# Replacements in a minibinder against a DUF3805 domain-containing protein

The surface this binder covered was mostly beta strand, with exposed tryptophan, proline, valine and threonine side chains among charged and polar residues on the strands and adjoining loops. It belongs to a DUF3805 domain-containing protein from Cyanobacteriota. The binder, a helical miniprotein of 90 residues, lay against it mainly through helix 4. All structures and binding outcomes described here were computed predictions, not measurements.

Target sequence: MAYWVKVFYERKEYVINFDRVNAFCYEKNGRVTFWLPDSAIPVVINPQNNLEDYQKILDYIEKVTGLEVENAYWVKILYERNEYVINLNCISSFCQEQNGRITFWLPDGTIPIVINPVNNPESYNKVLQFVQKTTGYSFS

Starting binder sequence: MKLSELSEEDKEVFRLILGDTDKYSVKDPKSRELVRKAIRFLRRYGEETGEQYALKVADKVAEYAFSSEDIFHYFLMVLRVAFRWIELRQ

This is the structural model for those sequences.
């Protein structure tokens, strides 16, 4: 059964299939953002004024990062002072640029994640391992 | 457009957007004006270079950024990502 969550956001009730949410962004200021699956509308939850819905997001993330499931590949990536929790299985393409960086775009949020292997080797390796394991291809 | 050719005003916008934006507020006219300047830069950059990403970000920020404090801070983050992207592609 899919993981359905009801949230109140901007005076509306949303019932959201979190299993179709592909990424979460945690900012240092405490806000968390995810994007509605079909519309890519950002849902920004501030725990200072919506702790209940914030906790629903934490519960889901704890569940999915603790599971070994064949159709999901959740990783945590630090990028531009934010912590992203991303299902790499939902990313359409990965590009290794001439300078060795790997770039991919969040499917719902139109945010480019650019990983430099020199200053973020841990995240870089997570992406390389996903690509190798899932597709059999390697970058040079 | 090359970043080395930026006006002093545009250089300041870059510095402020890439800096610590946690202190800004949608209620503060100076904060809103910074975001408007960032929008104008992205539009000019996208038109001159053909970079559709810059145009897309500018349009989204213009449409949505000023509706609440939480959304404003989300779009400050989106702007920072876009400005860093531009900087890194020089």
């Amino acid at each position: 059964m899919a993981y359905w969550v009801k949230v109140f956001y901007e005076r509306k009730e949303y019932v959201i299939n979190f299993d179709r949410v592909n990424a979460f962004c945690y900012e240092k200021n405490g806000r968390v953002t995810f994007w509605l699956p079909d519309s890519a509308i950002p849902v920004v939850i501030n725990p200072q004024n919506n702790l209940e819905d914030y906790q629903k997001i934490l519960d889901y993330i704890e569940k999915v990062t603790g599971l070994e499931v064949e159709n999901a590949y959740w990783v945590k990536i630090l990028y531009e002072r934010n912590e992203y929790v991303i299902n790499l299985n939902c990313i359409s393409s990965f590009c290794q640029e001439q300078n060795g960086r790997i770039t991919f775009w969040l499917p719902d949020g139109t945010i480019p994640i650019v990983i430099n292997p020199v200053n973020n080797p841990e995240s870089y390796n997570k992406v390389l391992q996903f690509v190798q394991k899932t597709t059999g291809y390697s970058f040079s | 457009m090359k970043l080395s050719e930026l006006s002093e005003e545009d250089k300041e916008v870059f510095r402020l957007i890439l800096g610590d934006t946690d202190k800004y507020s949608v209620k503060d006219p100076k904060s809103r004006e910074l975001v408007r300047k960032a929008i104008r830069f992205l539009r000019r950059y996208g038109e001159e270079t053909g970079e559709q990403y810059a145009l897309k970000v500018a349009d989204k920020v213009a449409e949505y950024a000023f509706s609440s404090e939480d959304i404003f801070h989300y779009f400050l983050m989106v702007l920072r990502v876009a400005f860093r992207w531009i900087e890194l592609r020089q």

Each variant made one replacement in the working design, meaning the best binder up to that point, and was compared with it.

## D70S

Binder D70, on helix 4, formed a salt bridge with target R31, hydrogen bonded to N46 and rested against V44. Engineered into the working design, the D70S replacement loosened predicted binding and was dropped.

The serine only grazed target Y9, E10 and V44, and binder Y74 lost its contact with V44. New contacts from binder K60 to target T110, and from binder Y64 to target A40 and I41, did not compensate. Serine is short and neutral, so losing the charge pair with R31 was a likely cause.

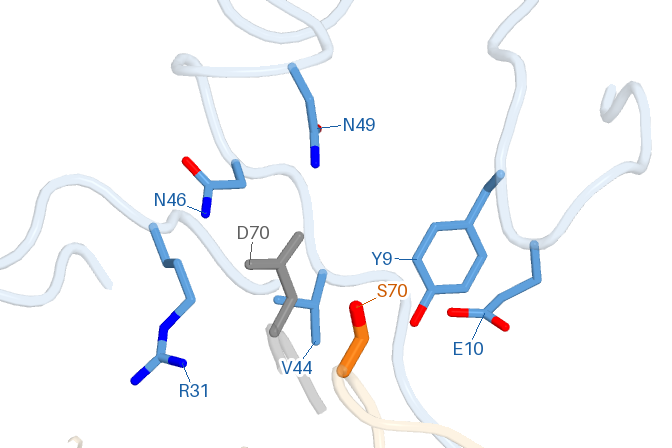
D70S, with the old side chain in gray, the new one in orange and target residues, including R31, V44 and N46, in blue. These views use one predicted model apiece and draw its polar contacts as dashes; the text follows the consensus of the predictions, so the two can differ.

## L88Q

Near the end of helix 4, binder L88 just brushed target R101. When glutamine was put in its place, predicted affinity held, and the working design kept its leucine.

The glutamine made only glancing contact with target E80 and R101. Neither side chain was much engaged, which probably explains why exchanging a hydrophobic group for an amide mattered so little.

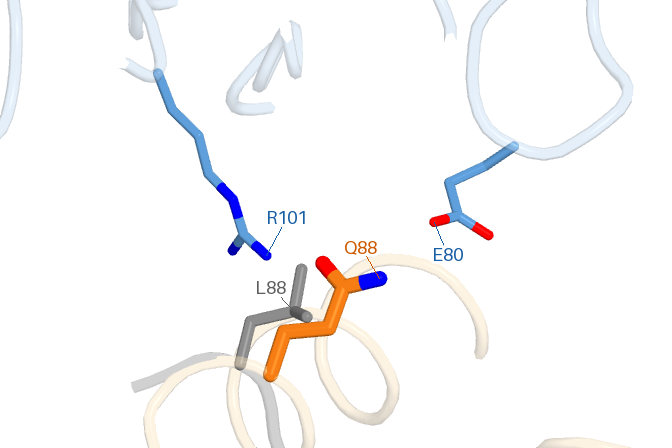
L88Q beside target E80 and R101.

## D70Q

This variant put a longer, neutral amide in place of the helix 4 aspartate that contacted target R31, V44 and N46. The predicted change in binding was a decrease, so D70 stayed.

The binder could not be placed on the target with confidence, leaving no new contacts to interpret. Glutamine can form hydrogen bonds but cannot form a salt bridge with R31, so the missing charge was again a reasonable suspect.

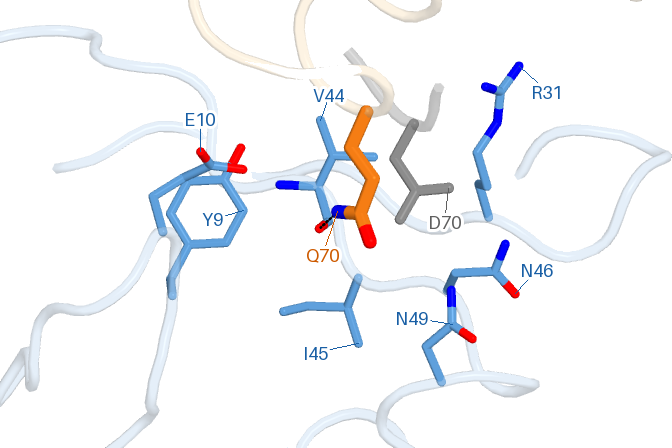
D70Q among target residues including R31, V44, I45 and N46.

## I71F

Binder I71, also on helix 4, sat against target V44. Built into the working design, I71F preserved predicted binding and was not carried forward.

The larger ring kept V44 and reached target Y9, E10 and P42, while neighboring binder D70 lost its hydrogen bond and packing with target N46. The gain and the loss may have cancelled. Touching more of the target was not in itself an improvement.

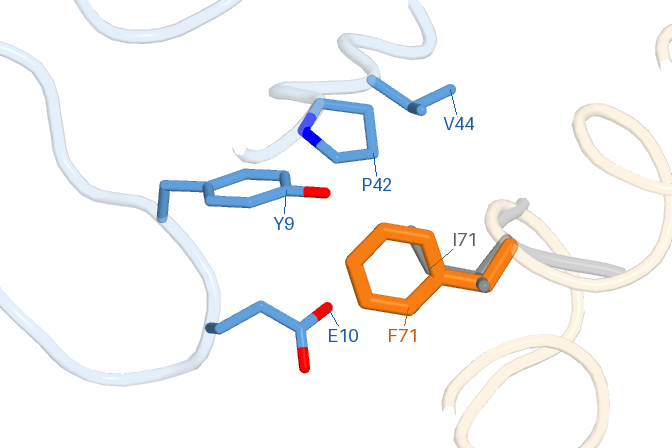
I71F with target Y9, E10, P42 and V44.

## V13I

V13, on binder helix 1, had no consistent contact with the target. With isoleucine there, computed affinity stayed about level, and valine was retained.

The isoleucine found no lasting partner either, and a conservative change away from the interface presumably had little to act on. Binder R80 stopped packing against target R81, at no apparent cost.

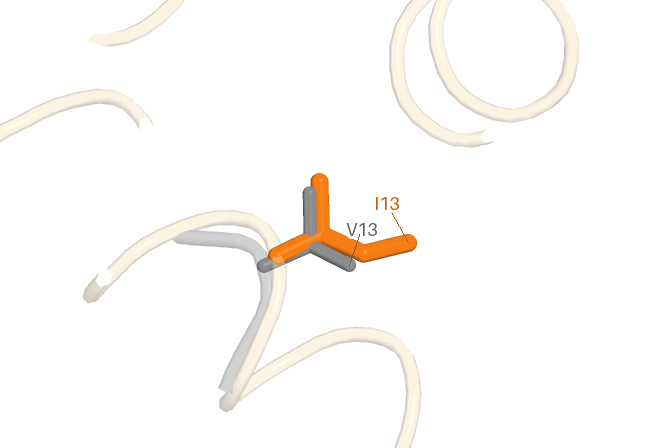
V13I, with no target residue near enough to be drawn.

## W85T

Binder W85, on helix 4, lay across a patch formed by target T103, W105, P112 and V114. For W85T, the prediction was weaker binding, and the variant was set aside.

No reliable arrangement of the complex emerged. Judging from the starting structure, a small threonine probably could not cover the largely nonpolar surface that the broad indole ring had spanned.

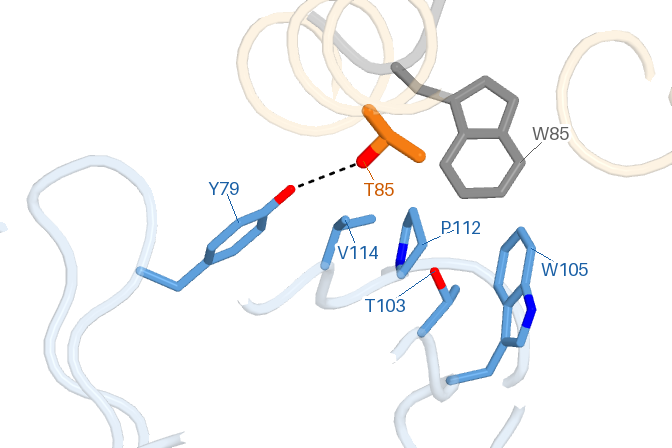
W85T with target Y79, T103, W105, P112 and V114.

## R80T

Binder R80, on helix 4, leaned against target R81, bringing like charges close together. Introduced into the working design, R80T left predicted binding about the same and was not adopted.

The threonine only skimmed target E80 and R81. Elsewhere, binder D22 met target N29 and binder Y64 met target A40 and I41, while binder D70 no longer packed against target N46. Any relief from charge repulsion may have been offset by the lost packing.

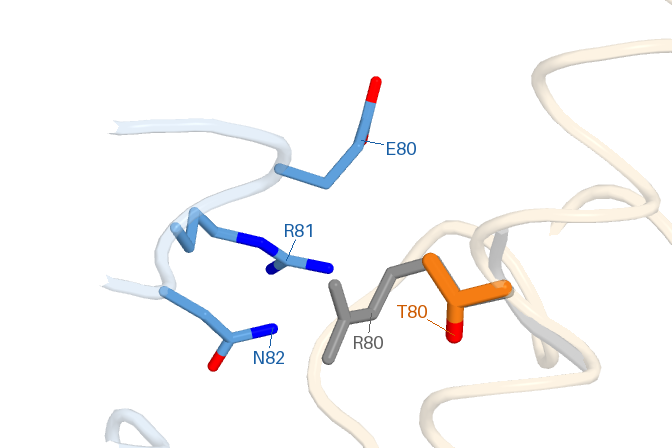
R80T next to target E80, R81 and N82.

## R80K

Lysine kept the positive charge at the same helix 4 position, where arginine had touched target R81. When it went into the binder, expected affinity held steady, and R80 remained.

The lysine made no persistent target contact. Taken with the threonine result, this suggested that position 80 contributed little overall, with or without a charge.

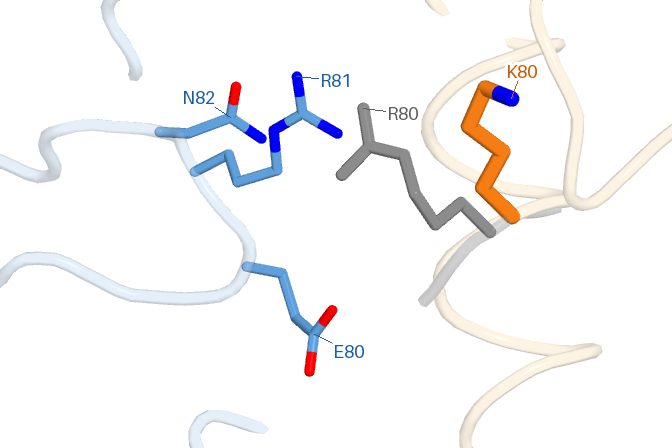
R80K next to target E80, R81 and N82.

## D70T

Threonine, neutral and branched close to the backbone, replaced the binder aspartate that paired with target R31 and touched V44 and N46. The computed effect on binding was a decrease, and the working design was unchanged.

The binding geometry was too uncertain to read contacts from. Threonine is not a favorable helix residue, but glutamine is, and it had also fared worse. The simpler inference was that serine, glutamine and threonine all lacked the negative charge that suited R31.

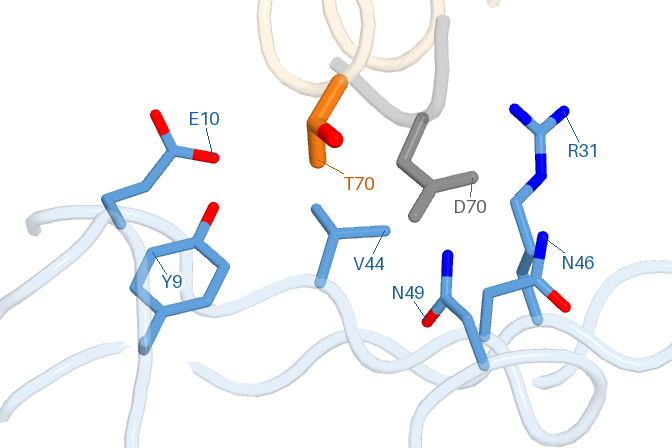
D70T among target residues including R31, V44 and N46.

## K60Q

On binder helix 3, K60 made only slight contact with target T110. Engineered into the working design, K60Q maintained modelled binding and was not kept.

The glutamine hydrogen bonded to T110. Binder Y64 and L88 gained packing against target I41 and V114, respectively, while binder R80 lost its packing with target R81. A new hydrogen bond often just replaces one to water, which may be why this one brought no clear benefit.

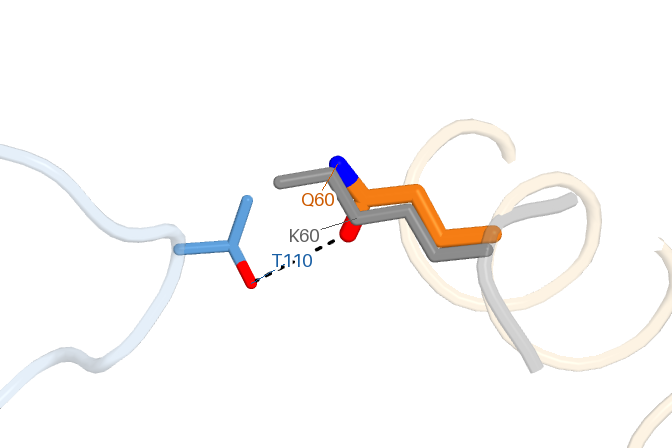
K60Q beside target T110.

## W85D

Here a short, negatively charged side chain replaced the helix 4 tryptophan that covered target T103, W105, P112 and V114. When W85D was put into the binder, predicted affinity fell sharply, and the variant was discarded.

There was no trustworthy model of the bound state. Like threonine, aspartate removed the large ring, but it would also have brought a carboxylate to a mostly nonpolar patch. The cost of stripping water from that charge could explain the larger loss.

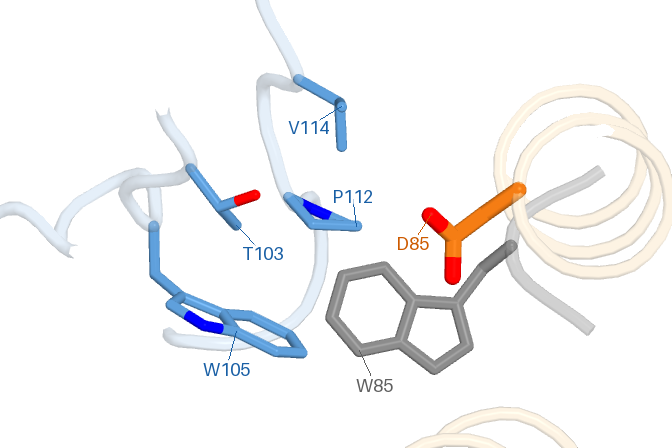
W85D with target T103, W105, P112 and V114.

## L88D

This variant placed an acid near the end of helix 4, where binder L88 lightly touched target R101. The predicted change in binding was essentially none, so leucine stayed.

The aspartate did form a salt bridge with R101, and binder V81 gained contact with target E80. Still, leucine, glutamine and aspartate all performed alike here, suggesting a peripheral site where water weakened the benefit of a charge pair.

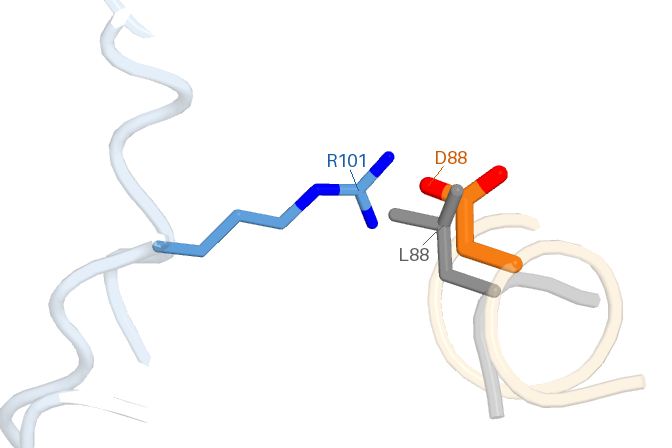
L88D beside target R101.

## Y64R

Binder Y64, on helix 3, had no stable target contact in the working design. Built into that design, Y64R tightened predicted binding, and this variant became the new working design.

The arginine formed a salt bridge with E10, on a target loop. Its length and positive charge probably let it engage an acid that tyrosine had left unused, and it did so from a position with no established contact to sacrifice.

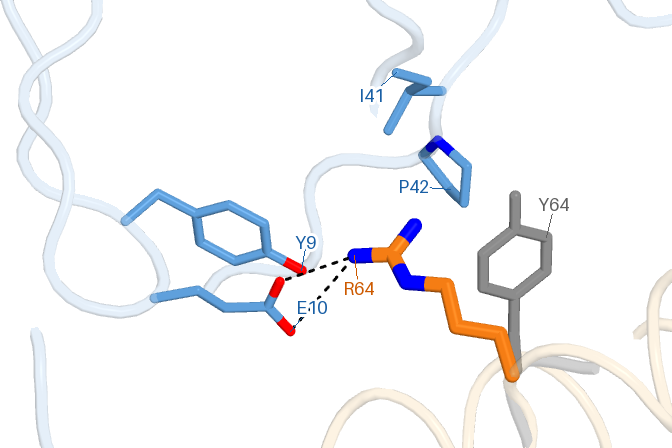
Y64R with target Y9, E10, I41 and P42.

## D70N

With Y64R in place, binder D70 still contacted target R31, V44 and N46. When asparagine, a neutral residue of nearly the same shape, took over the position, predicted affinity fell. The working design kept D70.

The asparagine retained only the packing against V44, and binder R64 lost its salt bridge with target E10. Binder D22 picked up a hydrogen bond to target N29 and a salt bridge with R31, and binder K56 met target G109, but these were not enough. Because size hardly changed, this was the clearest hint that position 70 needed its charge, although the lost E10 pairing may have contributed.

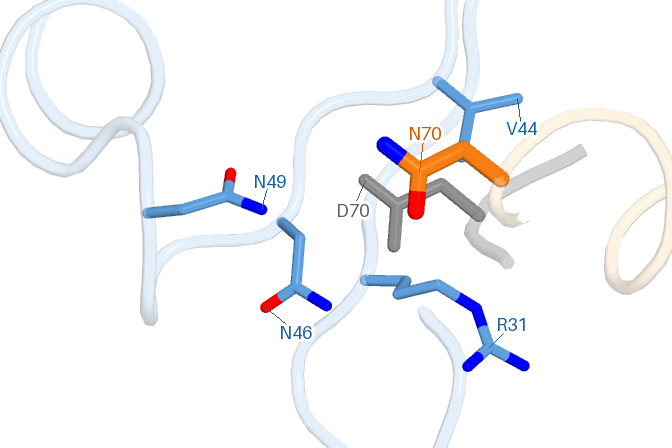
D70N with target R31, V44, N46 and N49.

## Y74I

Binder Y74, on helix 4, nestled against target T33, W35, P42 and V44 and hydrogen bonded to W35. For Y74I, the computed result was a large drop in binding, and tyrosine was retained.

The complex could not be modelled with confidence. Isoleucine is hydrophobic but has neither a flat ring nor a hydroxyl, so it probably gave up both the fit and the hydrogen bond. This variant could not separate those effects.

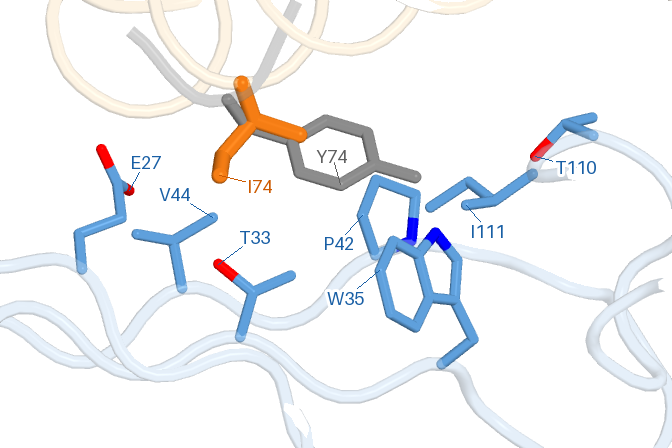
Y74I among target residues including T33, W35, P42 and V44.

## L18R

L18, on binder helix 1, made no sustained contact with the target. Added to the working design that carried Y64R, L18R strengthened predicted binding and was kept.

The arginine formed a salt bridge with target E80 and a backbone hydrogen bond to R81. Binder R80 lost a salt bridge it had with E80 but gained a hydrogen bond to target N82. Binder D22 also bonded to target N29, and binder L88 settled against target R101. The likely benefit was a better hold by helix 1 on the E80 loop, perhaps helped by these surrounding adjustments.

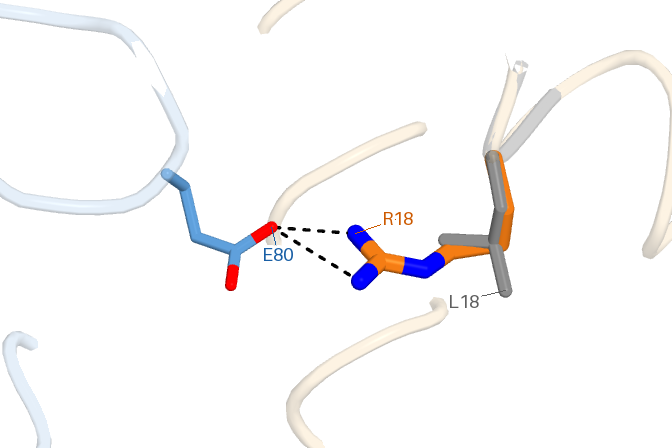
L18R beside target E80.

## The final design: L18R+Y64R

The best design overall carried L18R+Y64R. It was predicted to bind far better than the starting design, and its interface was modelled with confidence.

Final binder sequence: MKLSELSEEDKEVFRLIRGDTDKYSVKDPKSRELVRKAIRFLRRYGEETGEQYALKVADKVAERAFSSEDIFHYFLMVLRVAFRWIELRQ

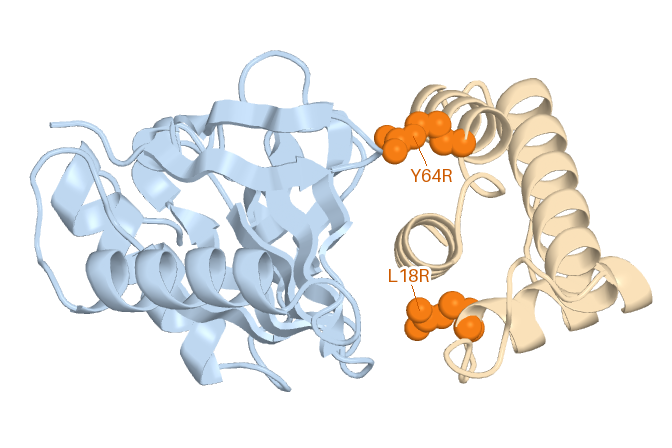
The whole final complex, with the target in pale blue, the binder in pale orange and the L18R+Y64R side chains as orange spheres.

## What this target wants from a binder

The predictions favored a helix laid across the target's strands and anchored at binder positions 70, 74 and 85. Position 70 did best with aspartate opposite target R31, and every neutral replacement tried there was worse. Position 74 favored tyrosine against target T33, W35, P42 and V44, and position 85 favored tryptophan against target W105 and P112. Other aromatics were not tried at either site. Binder Y53, H73, M77, V81 and R84 also lined the interface, but their importance was not tested.

The predicted gains came from arginines at binder positions 18 and 64, previously unengaged sites within reach of the target's loop acids E80 and E10. Binder positions 13, 60, 71, 80 and 88 tolerated the replacements tried without improving, even when those added packing, a hydrogen bond or a salt bridge.

Overall, the predictions favored keeping the aromatic anchors and extending long, positive side chains toward the acidic loops. They argued against shrinking either anchor, neutralizing binder D70, or bringing an acid to the nonpolar patch around target W105.